Researcher: The binder covers a mixed surface of strand, loop and helix on a DUF1292 domain-containing protein from Ezakiella. It is an antibody Fv, numbered sequentially along each chain.

Target: MPESLAVFNESGEATNYLVQARFDLNGQEYIAISSAEDLSDELLFLRVEIDGSGNTIYTEPFPMETRKLEEKYKSIKKLLN

Starting design: VH: EVQLVESGGGLVQPGGSLRLSCAASEFTLSKYYMSWVRQAPGKGLEWVSVIYQLGRTFYADSVKGRFTISRDNSKNTLYLQMNSLRAEDTGVYYCARGEGSAFDYWGQGTLVTVSS VL: DIQMTQSPSSLSASVGDRVTITCQASQDIEDYHNWYQQKPGKAPKLLIFDGDILATGVPSRFSASGSGTDFTFTISSLQPEDIATYYCHQYKRDPSTFGQGTRLEIK

The two are predicted to dock like this:
Amino acid sequence: MPESLAVFNESGEATNYLVQARFDLNGQEYIAISSAEDLSDELLFLRVEIDGSGNTIYTEPFPMETRKLEEKYKSIKKLLN
Amino acid sequence: EVQLVESGGGLVQPGGSLRLSCAASEFTLSKYYMSWVRQAPGKGLEWVSVIYQLGRTFYADSVKGRFTISRDNSKNTLYLQMNSLRAEDTGVYYCARGEGSAFDYWGQGTLVTVSS
Amino acid sequence: DIQMTQSPSSLSASVGDRVTITCQASQDIEDYHNWYQQKPGKAPKLLIFDGDILATGVPSRFSASGSGTDFTFTISSLQPEDIATYYCHQYKRDPSTFGQGTRLEIK
């Protein structure tokens, strides 16, 4: 079953996302997600981190990471086909 | 055409407050990271703050605790709430759209003057 | 924080001259650096991003090179409309930072 994730913006509004991939790049874990409510294949990337209490959290990557994350995702998508 | 239009600048006394707005058109503001960048008269560019696509924020140390970046996605508008203003906050404030690691579109700027 | 230092602070050159501006980062920023042009009274305009890629519509006389900490911006043949202040910029990580600027004038 496809993994889903609810992400809350700063106004408390939730958007449901489908996890399209989980992967590692240079020792940092990431997920690629797409909106479950939007039919585009527009992607967001999030870092997977552990907070001080041991909880998994998702943080927005630095702008410089996006280019490499897109390249990595395309490689993974090619393998799954 | 992508446009960014800042407003809300003006003359304010030290310790005062001001709220800047940046209206975006021809793109969905929440799909890009958005920044405020300021420029003191005759000086260089200084990055002030960013709001990322999912709402996480970051601030330059010089404004942390005094300024708040925010947005209203239904109005496609970015804001900068500036409190406890100081003379060194004087300058032109630009709204900038982030793409990759660069700012690809900038507004015309709005002037903030902090003076007695 | 990553500091960006430009040289020179200002320069004057003739139409047709080759102009070179340098920028030095206090830490390795790979190729995550950009160059902006700001004409008097105007907002900055992106010229070059990710080290050496020309933004759309930017004339080919503009170029840049470098990776790591030392970066170079070049105008191969200076034109009158190139009067501006030029800024290097890094956004490998927050806070984003700019060089102090280089003011270019025509002799």

How do they meet?

Modeller: VH CDR-H2 lies against the target's loop residue Glu60 and strand residues Val7, Leu44 and Leu46. Tyrosines from both chains contact the helix at Pro63 and Met64, and acidic VL residues pair with its Arg67 and Lys68. All structures and binding effects here are computed estimates, untested by experiment.

Researcher: What does VL p.Asp94Ala, in CDR-L3, do?

Modeller: The mutant is predicted to bind better. Asp94 rests against the target's Phe62, whereas alanine makes no steady contact. Elsewhere, VH Phe58 reaches Phe62, VH Gln53 meets Leu44, and VH Tyr33 hydrogen-bonds to Thr66. Removing a charge beside an aromatic ring may let the interface settle. This becomes the parent, the best design so far, against which the next replacement is judged.

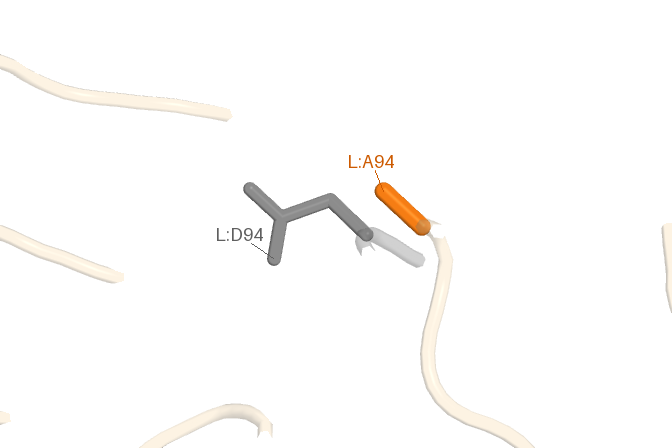
VL p.Asp94Ala, with the old binder laid onto the new pose and no target residue near enough to draw; close-ups show old side chains gray, new ones orange and target residues blue. Throughout, dashed lines are the polar contacts of just the one model drawn; some don't hold up in repeat predictions, and the text doesn't count them.

Researcher: And VH p.Lys31His, in CDR-H1?

Modeller: Predicted binding is about the same. Lysine's salt bridge to the target's Asp38 gives way to histidine lying against Glu42, apparently an even trade. The parent stays.

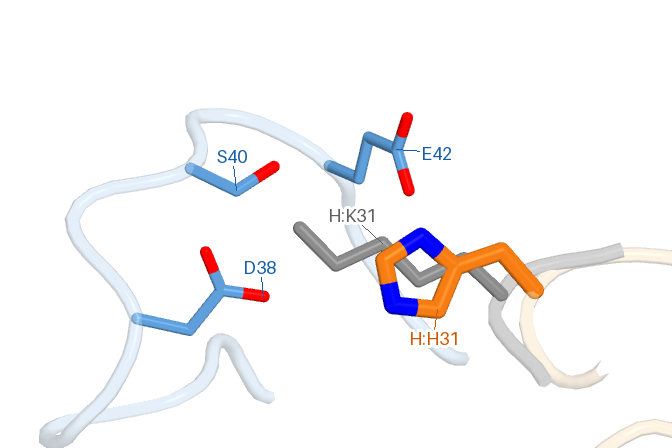
VH p.Lys31His with target Asp38, Ser40 and Glu42.

Researcher: What about VL p.Lys92Tyr/p.Arg93Gly, in CDR-L3?

Modeller: This pair is predicted to bind better and is carried forward. Lys92 only grazes the target's Met64, while tyrosine sits against it, and VL Tyr32 gains contact with Lys68. Position 93 has no steady contact either way. An aromatic ring plausibly suits methionine, but shedding positive charge near a basic stretch of helix could also help, so neither replacement gets sole credit.

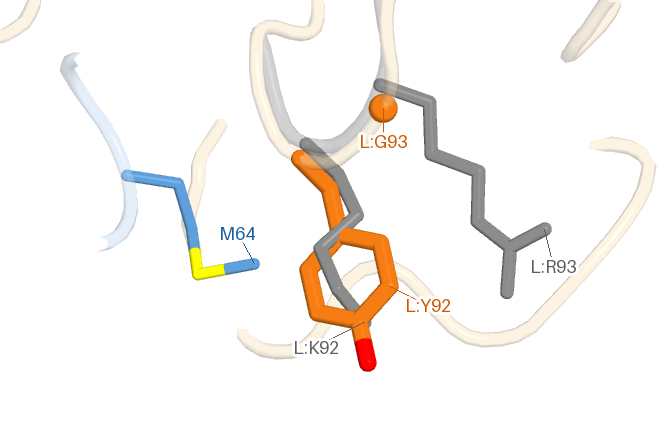
VL p.Lys92Tyr/p.Arg93Gly with target Met64.

Researcher: How does VH p.Arg56Ile fare with VL p.Tyr32Glu/p.Asp50Ser?

Modeller: The combination is predicted to bind far worse and is dropped. In the parent, VH Arg56 hydrogen-bonds with the target's Glu60, though it sits near the like-charged Arg47. VL Tyr32 lies against Met64, Arg67 and Lys68, and VL Asp50 forms a salt bridge with Arg67. The mutant has no reliable modelled position on the target. Disturbing the loop and helix contacts together may be too much, but the blame cannot be divided.

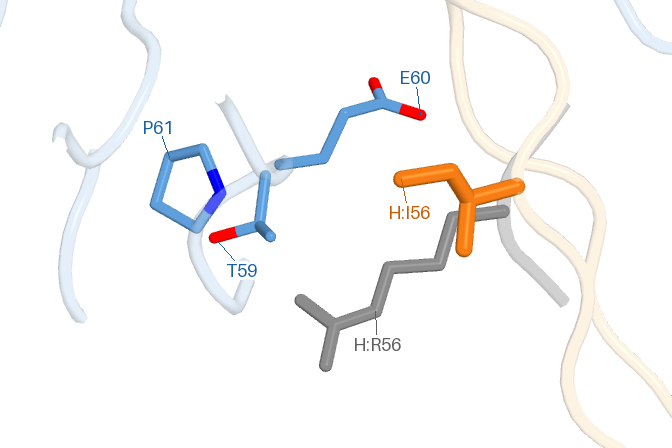
VH p.Arg56Ile with target Thr59, Glu60 and Pro61.

Researcher: What happens with VH p.Leu29Phe, in CDR-H1?

Modeller: It is predicted to bind far worse, so the parent stands. Leu29 has no steady contact with the target, and the mutant's placement is uncertain. The contacts do not explain this result.

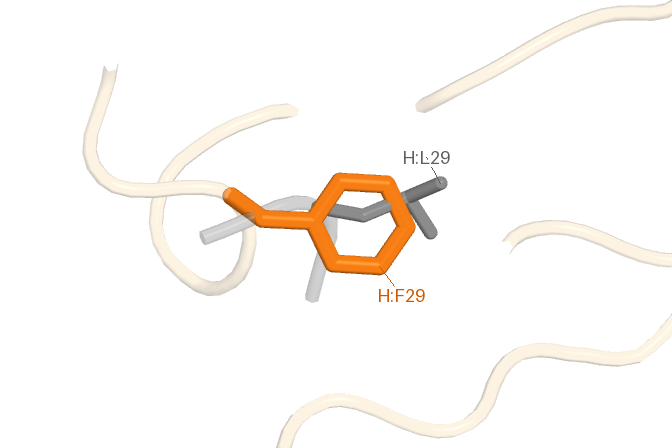
VH p.Leu29Phe, with no target residue near enough to draw.

Researcher: And VL p.Tyr32Trp, in CDR-L1?

Modeller: This mutant is predicted to bind far worse and is set aside. Tyrosine fits against the target's Met64, Arg67 and Lys68, while with tryptophan no dependable arrangement emerges. Both are aromatic, so the site may need tyrosine's particular shape or its hydroxyl.

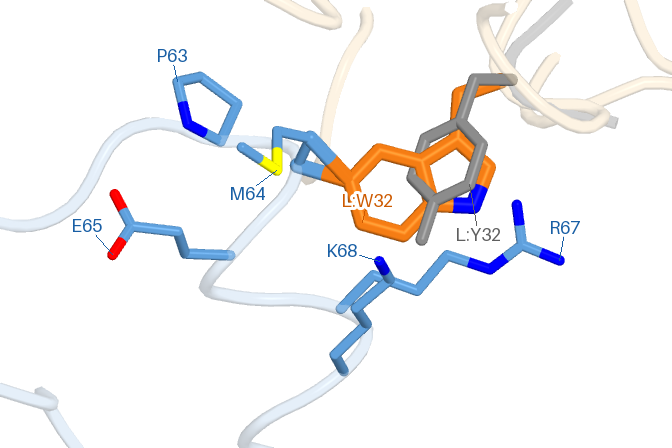
VL p.Tyr32Trp with target Pro63, Met64, Glu65, Arg67 and Lys68.

Researcher: What comes of VH p.Tyr33Leu/p.Gly55Lys with VL p.Tyr92Met?

Modeller: Together they are predicted to bind far worse, and none is kept. VH Tyr33 covers the target's Pro63 and hydrogen-bonds to Thr66; leucine only brushes Pro63. The VH Gly55 backbone bonds to Glu60, whereas lysine scarcely reaches Asn9 and Glu60. VL Met92 keeps the Met64 contact. Salt bridges from VH Arg71 to Glu10 and VL Glu30 to Lys68 also disappear. The VH replacements look the likelier causes, though neither is isolated.

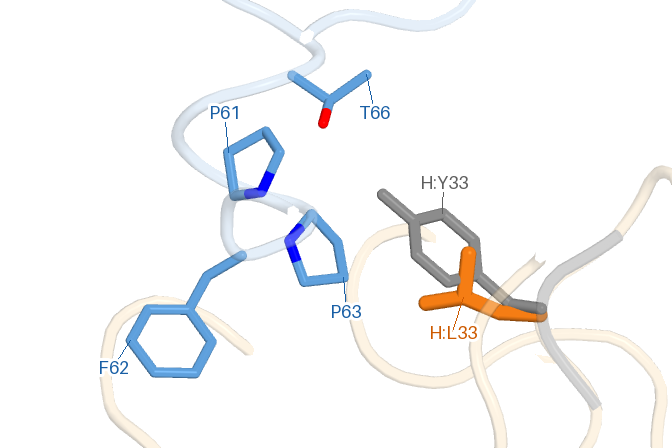
VH p.Tyr33Leu with target Pro61, Phe62, Pro63 and Thr66.

Researcher: What about VH p.Gly55Asp, in CDR-H2?

Modeller: It is predicted to bind worse. Glycine's backbone bond to the target's Glu60 is exchanged for a hydrogen bond to Asn9 and contact with Glu10. VH Leu54 and Arg56 also gain contacts there, but Arg56 no longer lies against Glu60, VH Phe58 leaves Phe62, and VH Arg71 loses its Glu10 salt bridge. A side chain here seems to draw the loop away from a more useful position. Glycine stays.

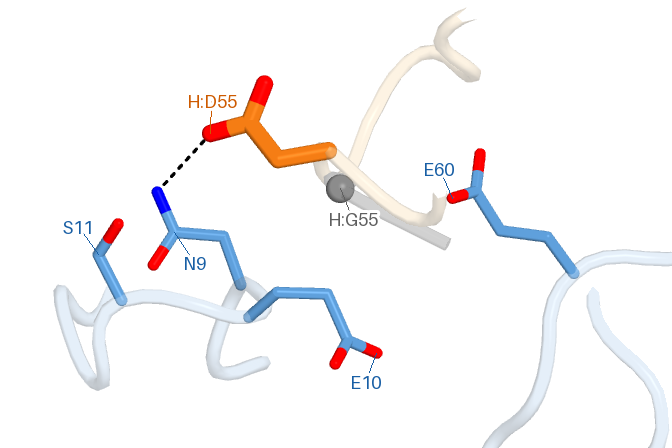
VH p.Gly55Asp with target Asn9, Glu10, Ser11 and Glu60.

Researcher: And VH p.Gly98Leu, in CDR-H3?

Modeller: The mutant is predicted to bind better and becomes the parent. Glycine has no steady contact, while leucine rests on the target's Pro63. VH Tyr52 also closes on that proline, and VH Tyr33 and Ser101 hydrogen-bond to the backbones of Pro61 and Pro63, respectively. VH Gly55 and Arg56 lose hydrogen bonds with Glu60, but enclosing the nonpolar proline ring apparently outweighs that.

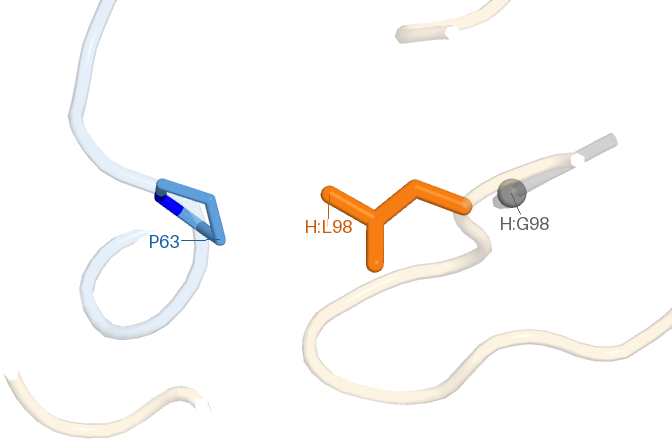
VH p.Gly98Leu with target Pro63.

Researcher: How about VH p.Lys31Arg with VL p.Asp31Glu/p.Pro95Leu?

Modeller: This set is predicted to bind better, and all three carry forward. VH position 31 trades its salt bridge with the target's Asp38 for contact with Glu42. The longer acid at VL position 31 pairs with Lys68 instead of Arg67. VL position 95 makes no steady contact before or after. VH Arg56 regains a backbone bond to Glu60, and VH Tyr33 and Gln53 settle against Thr66 and Leu44. Meanwhile, VH Leu54 leaves Val7, Arg71 loses Glu10, and Ser101 loses its Pro63 bond. Spreading the VL acids across the helix's basic residues may help, but the gain belongs to the set.

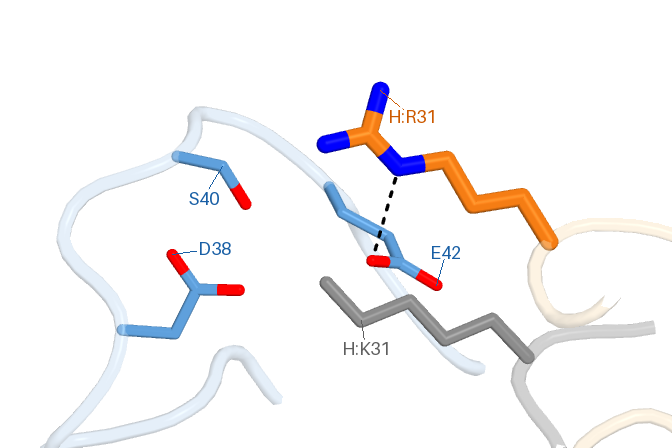
VH p.Lys31Arg with target Asp38, Ser40 and Glu42.

Researcher: What does VH p.Phe58Tyr do with VL p.Tyr91Gly?

Modeller: The pair is predicted to bind about as well as the parent, which stays. Either ring at VH position 58 only skims the target's Phe62. VL Tyr91 contacts Pro63, whereas glycine just grazes Met64, and VH Arg56 loses its backbone bond to Glu60. Those losses seem tolerable.

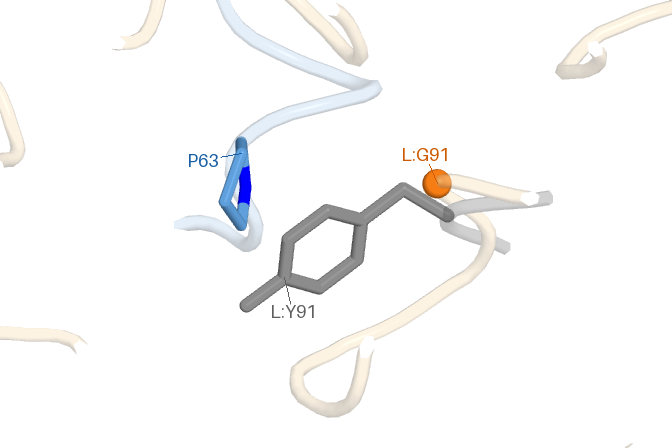
VL p.Tyr91Gly with target Pro63.

Researcher: And VL p.Tyr91Gly alone?

Modeller: Predicted binding is essentially unchanged, and the parent is retained. The ring's contact with the target's Pro63 again gives way to a faint touch on Met64. Perhaps VH Tyr33, Tyr52 and Leu98 already cover the proline well enough.

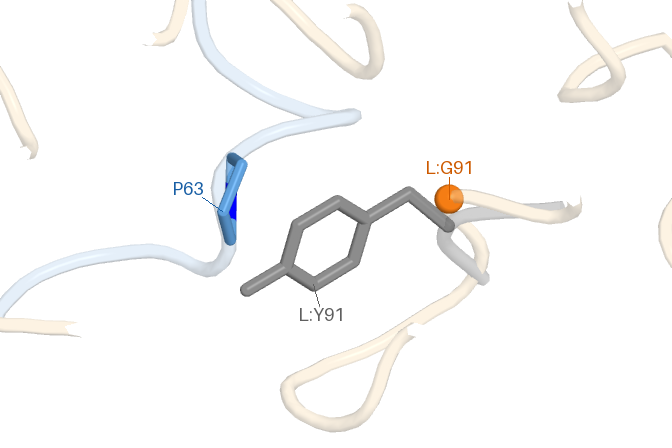
VL p.Tyr91Gly with target Pro63.

Researcher: What about VH p.Leu29Phe on the current parent?

Modeller: Here it is predicted to bind about the same, so it is not adopted. Neither side chain steadily touches the target, although VH Leu54 gains a backbone bond with Glu10 and VH Phe58 meets Phe62. The earlier large loss may depend on the surrounding sequence or reflect uncertain modelling; the contacts cannot say which.

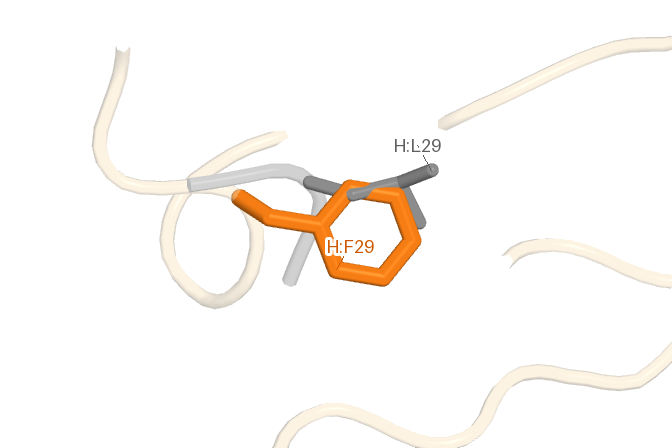
VH p.Leu29Phe, with no target residue near enough to draw.

Researcher: How does VH p.Tyr52Gly, in CDR-H2, fare?

Modeller: It is predicted to bind far worse and is discarded. Tyrosine spans the target's Glu60, Phe62 and Pro63, while glycine hardly reaches Glu60. VH Leu54, Phe58 and Arg71 pick up Val7, Phe62 and Glu10, respectively, without making up the loss. This ring probably anchors the binder where the target's loop enters the helix.

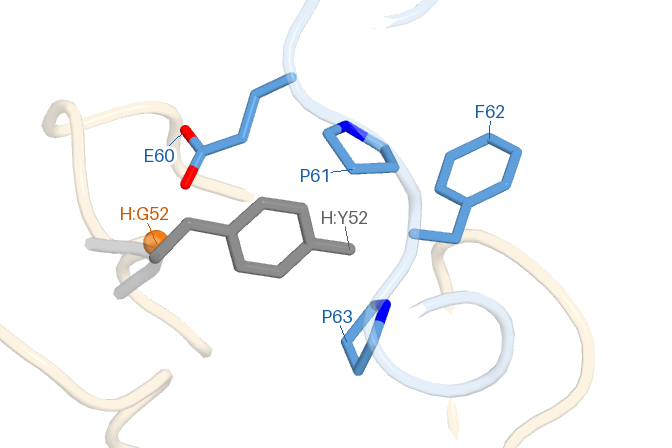
VH p.Tyr52Gly with target Glu60, Pro61, Phe62 and Pro63.

Researcher: And VH p.Gln53Arg/p.Arg56Lys with VL p.Ala94Leu?

Modeller: Little changes in predicted binding, so the parent stands. VH Arg53 keeps glutamine's contacts with the target's Leu44 and Glu60 and adds a hydrogen bond to the Leu43 backbone. VH Lys56 loses arginine's bonds with Glu60. VL Leu94 touches Phe62, as alanine does in this parent. VH Leu54 regains Val7, and VH Arg71 regains Glu10. Gains and losses may simply cancel.

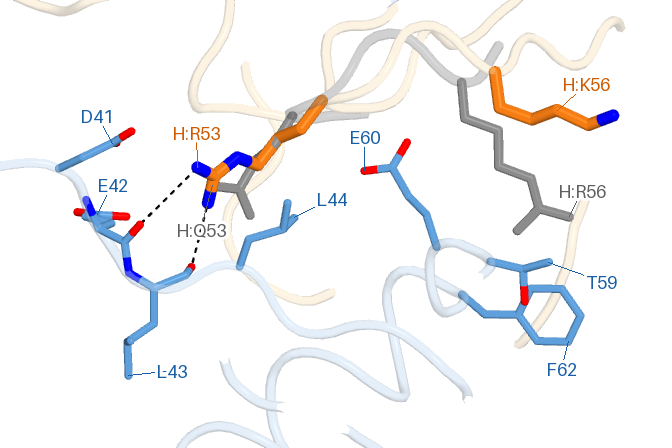
VH p.Gln53Arg/p.Arg56Lys with target Asp41, Glu42, Leu43, Leu44, Thr59, Glu60 and Phe62.

Researcher: What about VH p.Tyr33Gln/p.Gly100Ala with VL p.Tyr92Phe?

Modeller: The mutant is predicted to bind far worse and is not kept. VH Tyr33 bonds to the target's Pro61 backbone and covers Pro63 and Thr66; glutamine merely skims the prolines. VH Ala100 meets Arg67 more fully than glycine does, and VL Phe92 keeps Met64. VH Tyr52 loses Pro63, and VH Glu99 loses its backbone bond to Arg67. VH Arg31 shifts from Glu42 to Asp38, and VH Leu54 gains Val7 and Leu46. Losing Tyr33 is the likeliest cause, though it is never replaced alone.

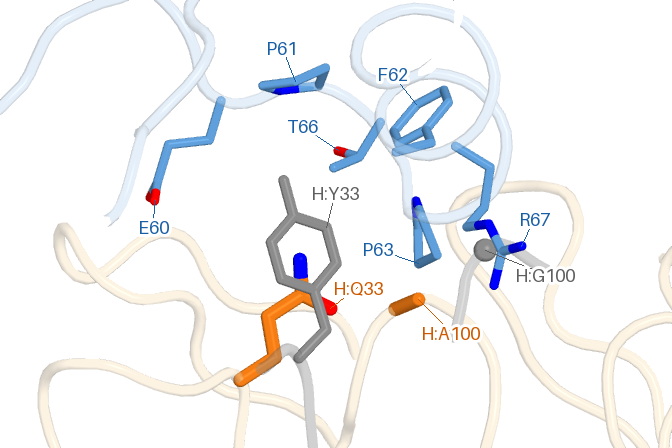
VH p.Tyr33Gln/p.Gly100Ala with target Glu60, Pro61, Phe62, Pro63, Thr66 and Arg67.

Researcher: Which design is best overall?

Modeller: The one carrying VH p.Lys31Arg/p.Gly98Leu and VL p.Asp31Glu/p.Lys92Tyr/p.Arg93Gly/p.Asp94Ala/p.Pro95Leu. It is predicted to bind far better than the starting design, with a confidently modelled interface.

Final design: VH: EVQLVESGGGLVQPGGSLRLSCAASEFTLSRYYMSWVRQAPGKGLEWVSVIYQLGRTFYADSVKGRFTISRDNSKNTLYLQMNSLRAEDTGVYYCARLEGSAFDYWGQGTLVTVSS VL: DIQMTQSPSSLSASVGDRVTITCQASQDIEEYHNWYQQKPGKAPKLLIFDGDILATGVPSRFSASGSGTDFTFTISSLQPEDIATYYCHQYYGALSTFGQGTRLEIK

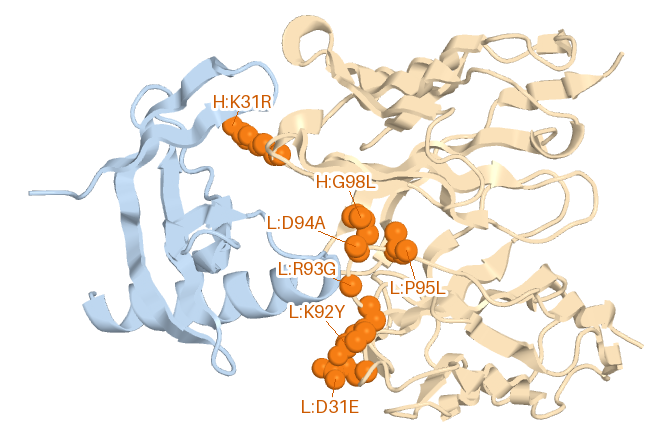
The whole final complex, with the target pale blue, the binder pale orange and side chains that differ from the start as orange spheres.

Researcher: What does this target want from a binder?

Modeller: The predictions favor enclosing the target's Pro63 with aromatic and nonpolar side chains: VH Tyr52, Leu98 and probably Tyr33. They favor VL Tyr32 and Tyr92 against Met64, and a small, uncharged residue at VL position 94 beside Phe62. The preferred design meets Arg67 and Lys68 with acids, VL Asp50 and Glu31, and holds Glu60 through the backbone of VH residues 53 to 56. VL position 91 is more forgiving.

They argue against stripping the ring from VH position 52 or, less certainly, 33, putting tryptophan at VL position 32, and adding a charged side chain at VH position 55. New contacts around the target's Val7, Asn9 and Glu10 do not appear to repay a looser hold on Glu60 through Pro63.